User: The target is bacterial acyl carrier protein: MVLEKLKKIISEQFDIDEENITMDSSFQDDLNADSLDLVELIMAIEDEFDLEVDDDEVDKIKTVGDAVEYIQKTTDLE

The starting nanobody, numbered sequentially like the target, is: EVQLVESGGGLVQAGGFLRLSCELRGSTFYGVTMAWFRQAPGKEREFVAGMYRVAEYAEFVKGRFTISRDNAKSTVYLQMSSLKPEDTAIYFCARTYVFDGIYREEYVKYWGRGTQVTVSS

Expert: All structures and binding outcomes here are computed predictions, not experimental measurements.

User: What happens when the nanobody takes S27T, G31F, Y52N and Y97W together?

Expert: Binder S27 hydrogen-bonds to target E52, G31 pairs backbones with target D55, and Y52 touches target D55 and D56. In CDR3, Y97 lies against target V39, I42 and M43 and hydrogen-bonds to E46. The calculation disfavors this candidate, so the start remains the baseline. No reliable pose emerges, and the loss cannot be assigned to any one substitution.

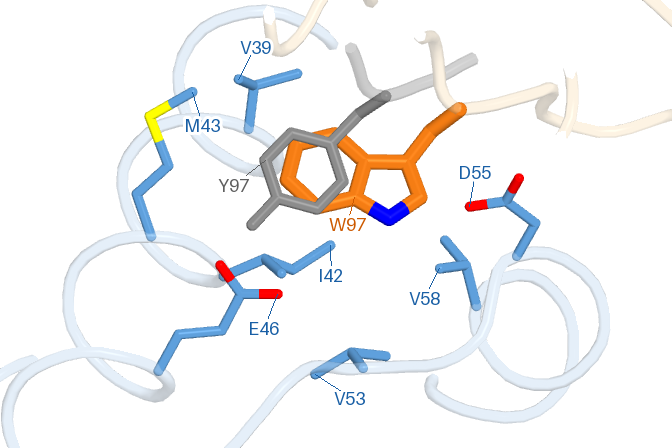
Y97W near target V39, I42, M43 and E46, with the old side chain gray, the new one orange and target residues blue. Throughout, dashed lines are the polar contacts of just the one model drawn; the text counts only contacts that most of the models share.

User: What about Y52H with Y107D?

Expert: Y52 in CDR2 hydrogen-bonds to target D56, while Y107 in CDR3 covers target S35, L36 and V39, hydrogen-bonding to S35. This pair is disfavored and dropped. Its placement is uncertain, but a charged aspartate plausibly makes a poor neighbor for leucine and valine.

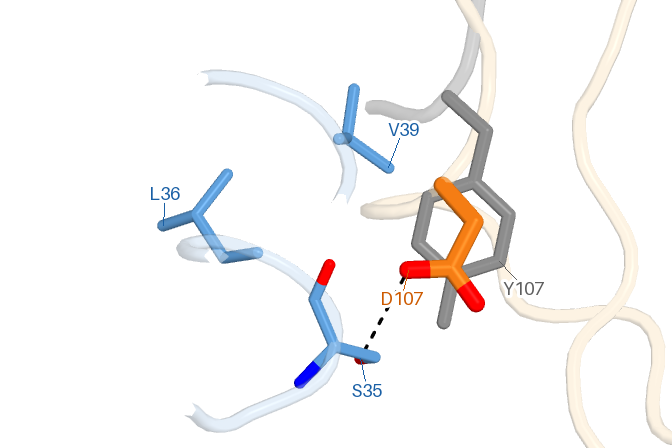
Y107D beside target S35, L36 and V39.

User: And Y52R with F99H?

Expert: Binder Y52 rests on target D55 and D56, and F99 in CDR3 meets target S35, L38 and V58. The calculation favors the baseline over this candidate. Without a dependable pose, the contacts cannot say which substitution is responsible.

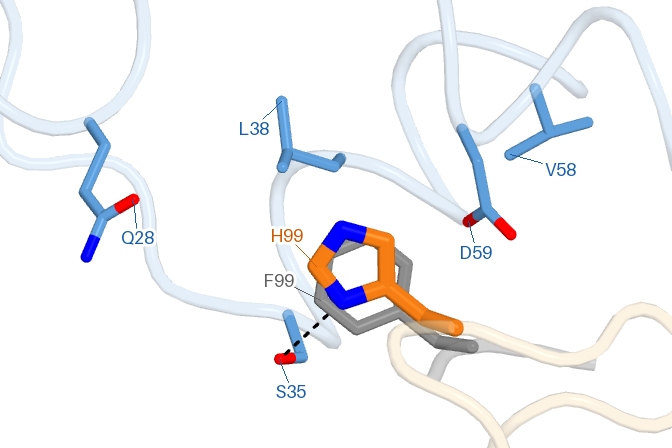
F99H among target S35, L38 and V58.

User: What does S27Y do alone?

Expert: S27, in CDR1, forms a hydrogen bond with target E52. The calculation is about indifferent, so serine stays. The tyrosine leans on target E52 and hydrogen-bonds to E46, while binder T28 picks up a bond to E52. The rearrangement may simply offset what is lost.

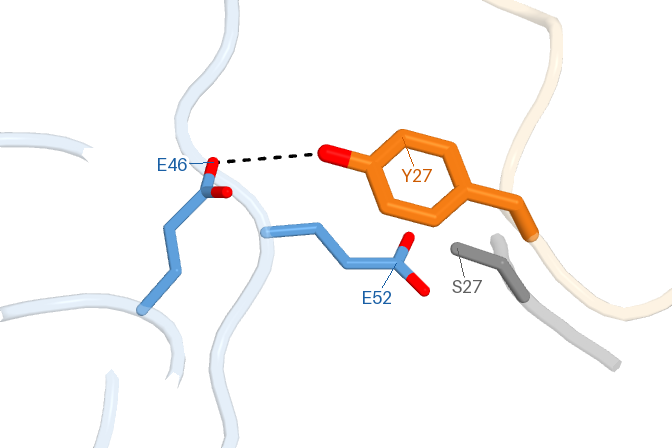
S27Y with target E46 and E52.

User: How do T28K and K109R fare?

Expert: T28 in CDR1 only grazes target E52, and K109 in CDR3 lies on target M43 with a salt bridge to E46. The pair is favored by the calculation and becomes the baseline. Binder K28 forms a salt bridge with target D54 and bonds to E52 through its own backbone. R109 keeps the lysine's contacts and adds a bridge to target D47, though binder Y52 slips off target D55. Engaging more of this acidic surface probably helps, with neither substitution isolated.

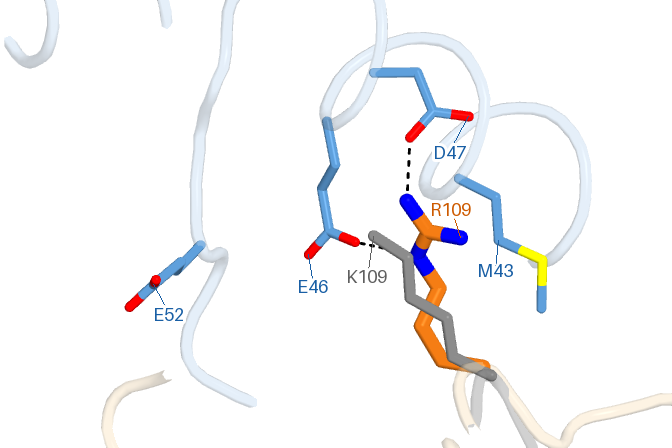
K109R near target M43, E46 and D47.

User: From there, what about Y52F and Y97P?

Expert: Both binder tyrosines make hydrogen bonds, Y52 to target D56 and Y97 to target E46, and Y97 also covers target V39, I42 and M43. The candidate is strongly disfavored and discarded. No clear pose results. Both hydroxyls disappear, and proline also removes an aromatic surface and may distort CDR3.

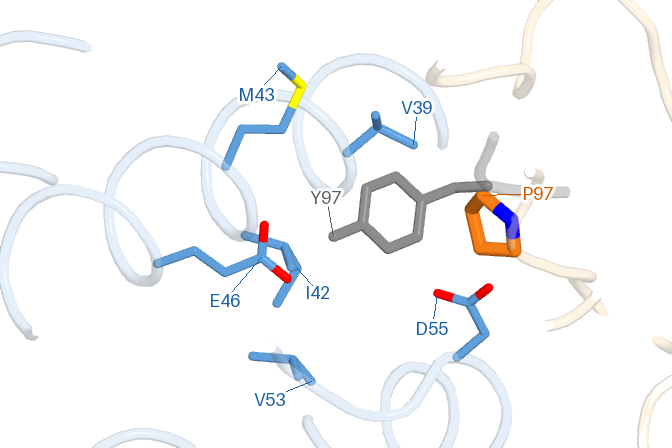
Y97P facing target V39, I42, M43 and E46.

User: What does R109T do?

Expert: Binder R109 lies across target M43 and bridges to E46 and D47. The calculation strongly disfavors this single substitution, so arginine stays. The new contacts are uncertain, but threonine is short and neutral, and presumably replaces neither the reach nor the charge.

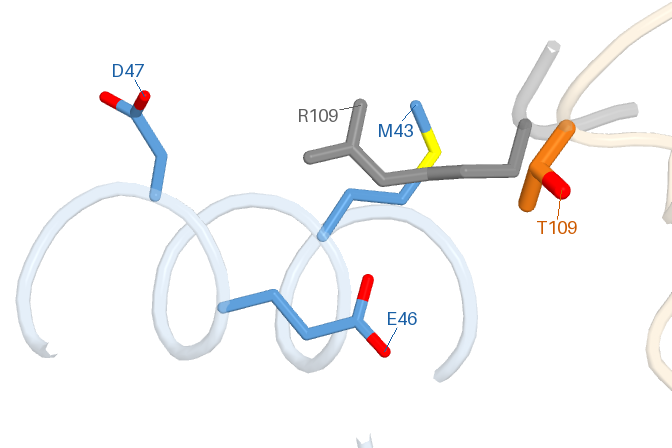
R109T beside target M43, E46 and D47.

User: And G31K with R109M?

Expert: G31 in CDR1 shares a backbone hydrogen bond with target D55, and binder R109 pairs with target E46 and D47. This candidate is also heavily disfavored, leaving the baseline intact. It has no trustworthy pose. Methionine offers length without charge, which fits a need for a cation at 109, although G31K may contribute.

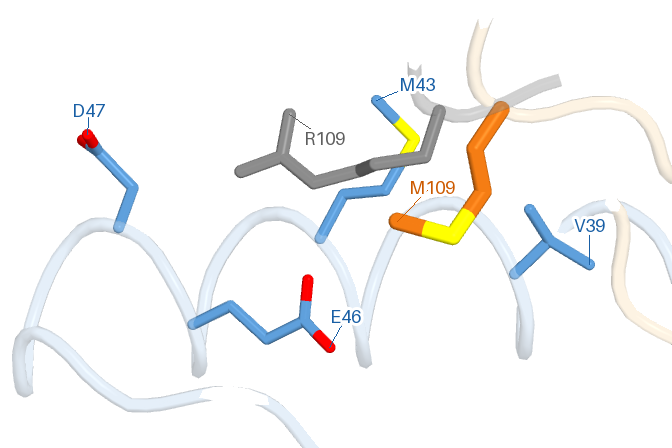
R109M near target M43, E46 and D47.

User: How about S27N with R104K?

Expert: In this baseline, binder S27 only brushes target E52, and R104 in CDR3 hardly reaches target L36. The pair is neither favored nor disfavored, and is not kept. N27 settles against target E52, while K104 finds no consistent partner. Such marginal contacts probably matter little.

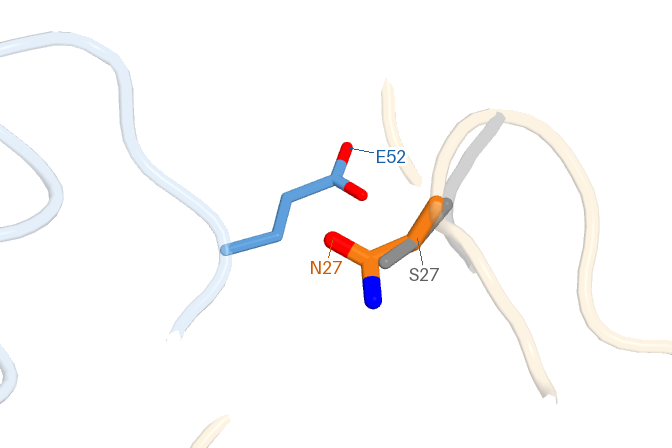
S27N next to target E52.

User: What does S27Y do on the current baseline?

Expert: The serine has just that glancing contact with target E52. This time the calculation favors tyrosine, which joins the baseline. Y27 again rests on target E52 and hydrogen-bonds to E46, while binder K28 gains packing against target D54, and binder Y97 against target V58. The serine now has no hydrogen bond to give up, which may explain why the same substitution fares differently alongside K28 and R109.

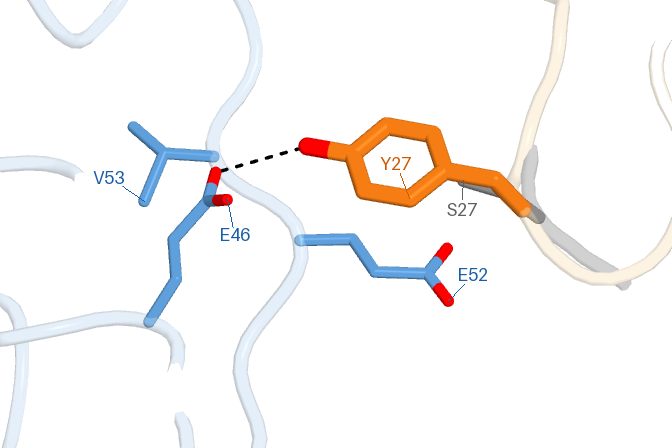
S27Y with target E46, E52 and V53.

User: What follows from Y27I and F99Y?

Expert: Binder Y27 engages target E46 and E52, and F99 sits against target S35, L38, V39 and V58. The result is disfavored, so neither is carried forward. I27 still touches target E52 but cannot hydrogen-bond to E46. Y99 bonds to target Q28 yet leaves V39 and V58. Binder Y107 gains a bond to target S35, but binder K28 and Y97 lose contacts, and the losses seem to outweigh the gains.

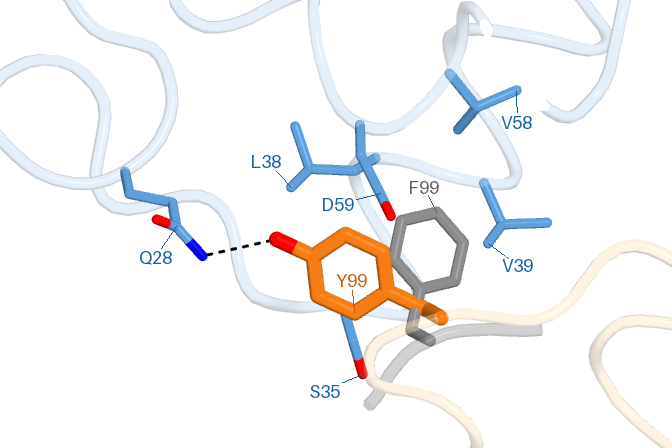
F99Y among target Q28, S35, L38, V39 and V58.

User: And Y107I by itself?

Expert: Binder Y107 spans target S35, L36 and V39. The calculation disfavors isoleucine by a wide margin, and tyrosine stays. I107 reaches only target V39, binder R95 loses its bond to the target V53 backbone, and binder Y97 leaves target V58. Hydrophobicity alone appears insufficient, as this helix seems to need a broad ring.

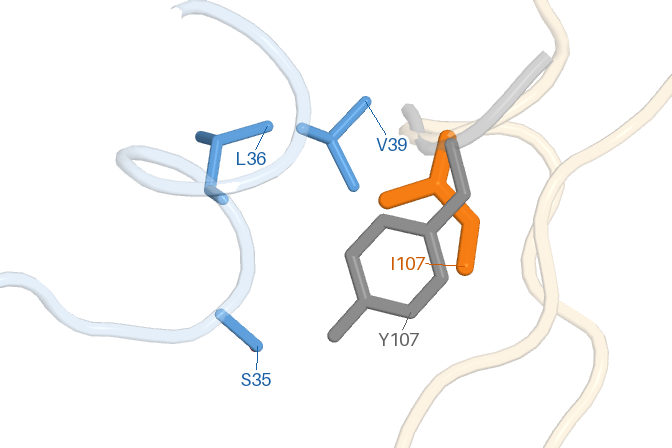
Y107I against target S35, L36 and V39.

User: What about Y52R with R53Y?

Expert: Both CDR2 residues address target D56, Y52 by a hydrogen bond and packing, R53 by a salt bridge. The swap is favored and becomes the baseline. R52 bridges to target D56 and D59 and bonds to the D55 backbone, while Y53 takes over the tyrosine's role at D56. Binder V32 now meets target D54 and Y97 bonds to the target V53 backbone, though K28 loses its bond to target E52. Arginine seems better placed at 52, but Y52R is disfavored alongside F99H in the starting design, so context likely matters.

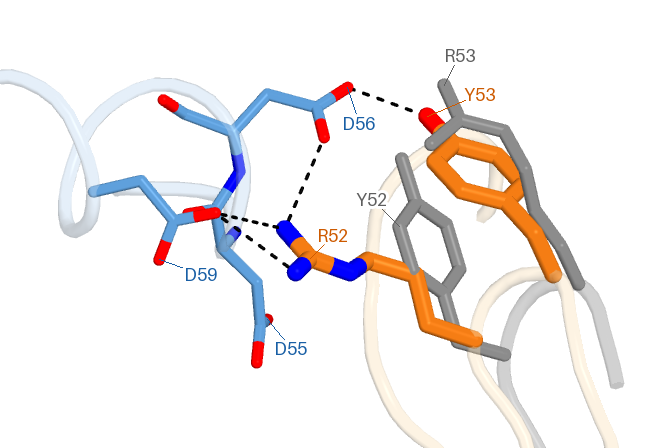
Y52R and R53Y near target D55, D56 and D59.

User: How do V32S and Y97T fare?

Expert: V32 in CDR1 touches target D54. Binder Y97 lies on target I42 and V58 and hydrogen-bonds to E46 and the V53 backbone. Strongly disfavored by the calculation, the pair is set aside. No convincing pose appears. Threonine is probably too small to span the tyrosine's partners, though V32S may share the cost.

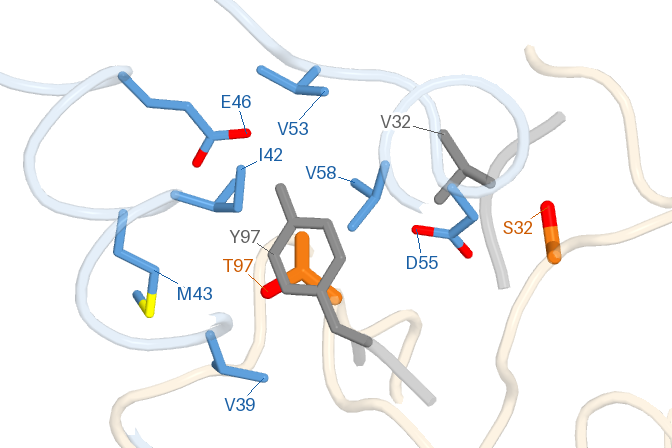
Y97T and V32S, with target I42, E46, V53 and V58.

User: What happens with G31N, V32I, E56D and F99G?

Expert: Binder G31 pairs backbones with target D55, V32 touches target D54, and E56 in CDR2 has no stable partner. F99 covers target S35, L38, V39 and V58. The calculation favors the set, and all four enter the baseline. N31 keeps the backbone bond and adds packing against target D54 and D56, I32 stays on target D54, and the binder's own D56 remains unengaged. G99 merely skims target S35, but binder D100 now hydrogen-bonds to that serine and Y97 gains target M43. These additions may compensate for the lost ring, though no substitution can be credited alone.

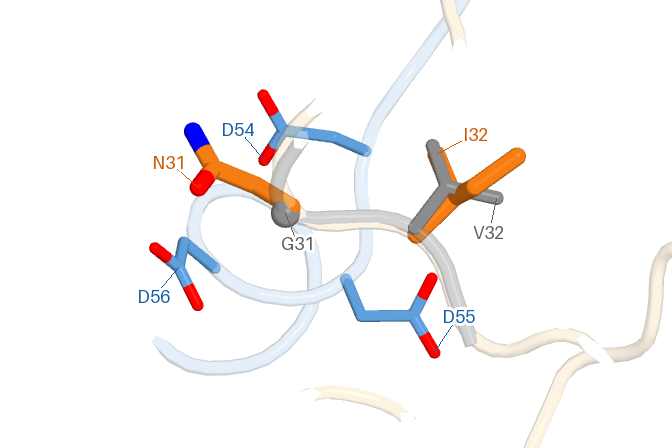
G31N and V32I beside target D54, D55 and D56.

User: And R95Y with V108I?

Expert: In CDR3, R95 forms a salt bridge with target D55 and bonds to the V53 backbone, while V108 scarcely meets target M43. This candidate is sharply disfavored, and the baseline holds. Its pose is unresolved, but losing the arginine's charge is the likelier cause, since V108I is conservative and peripheral.

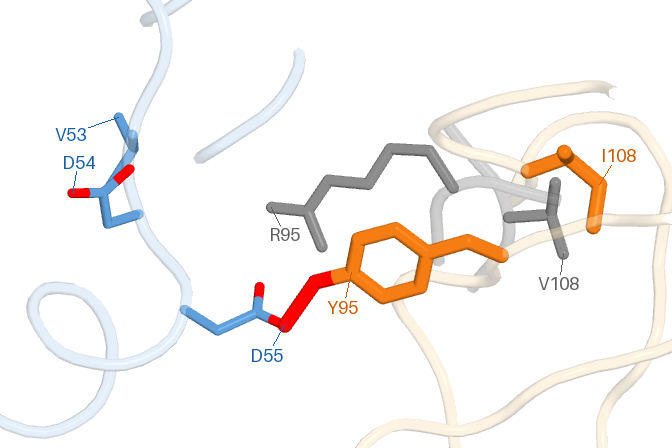
R95Y and V108I, with target V53, D54 and D55.

User: What about Y30T with R95Q?

Expert: Y30 in CDR1 lightly touches target D54, and binder R95 holds target V53 and D55. The calculation strongly disfavors this pair too, so it is dropped. Again no reliable pose forms. Glutamine can hydrogen-bond but cannot make a salt bridge, which suggests charge matters at 95, although neither candidate changes that position alone.

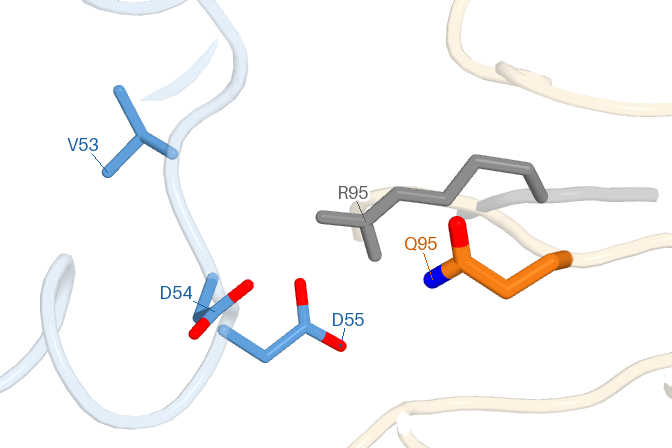
R95Q near target V53, D54 and D55.

User: Which design comes out best overall?

Expert: It carries S27Y, T28K, G31N, V32I, Y52R, R53Y, E56D, F99G and K109R. The calculation strongly favors it over the start and predicts its interface with confidence.

Its sequence is: EVQLVESGGGLVQAGGFLRLSCELRGYKFYNITMAWFRQAPGKEREFVAGMRYVADYAEFVKGRFTISRDNAKSTVYLQMSSLKPEDTAIYFCARTYVGDGIYREEYVRYWGRGTQVTVSS

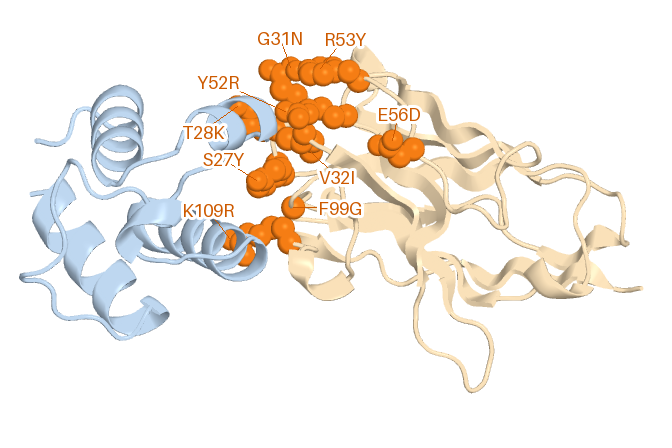
The whole final complex, with the target pale blue, the binder pale orange and side chains that differ from the start as orange spheres.

User: What does this target want from a binder?

Expert: The predictions favor long, positive side chains facing its acidic surface: binder K28 at target D54, R52 at D56 and D59, R95 at D55, and R109 at E46 and D47. They also favor tyrosines on its exposed hydrophobic patch, with binder Y97 over target V39, I42, M43 and V58, and Y107 over S35, L36 and V39. Binder Y27 and Y53 combine packing with hydrogen bonds to carboxylates, while binder N31, I32 and T33 follow the target from D54 to D56.

The clearest things to avoid are a short, neutral residue at binder position 109 and a smaller aliphatic one at 107. Every combination replacing binder R95 or Y97 is also disfavored, whereas the ring at 99 can be given up in at least one setting.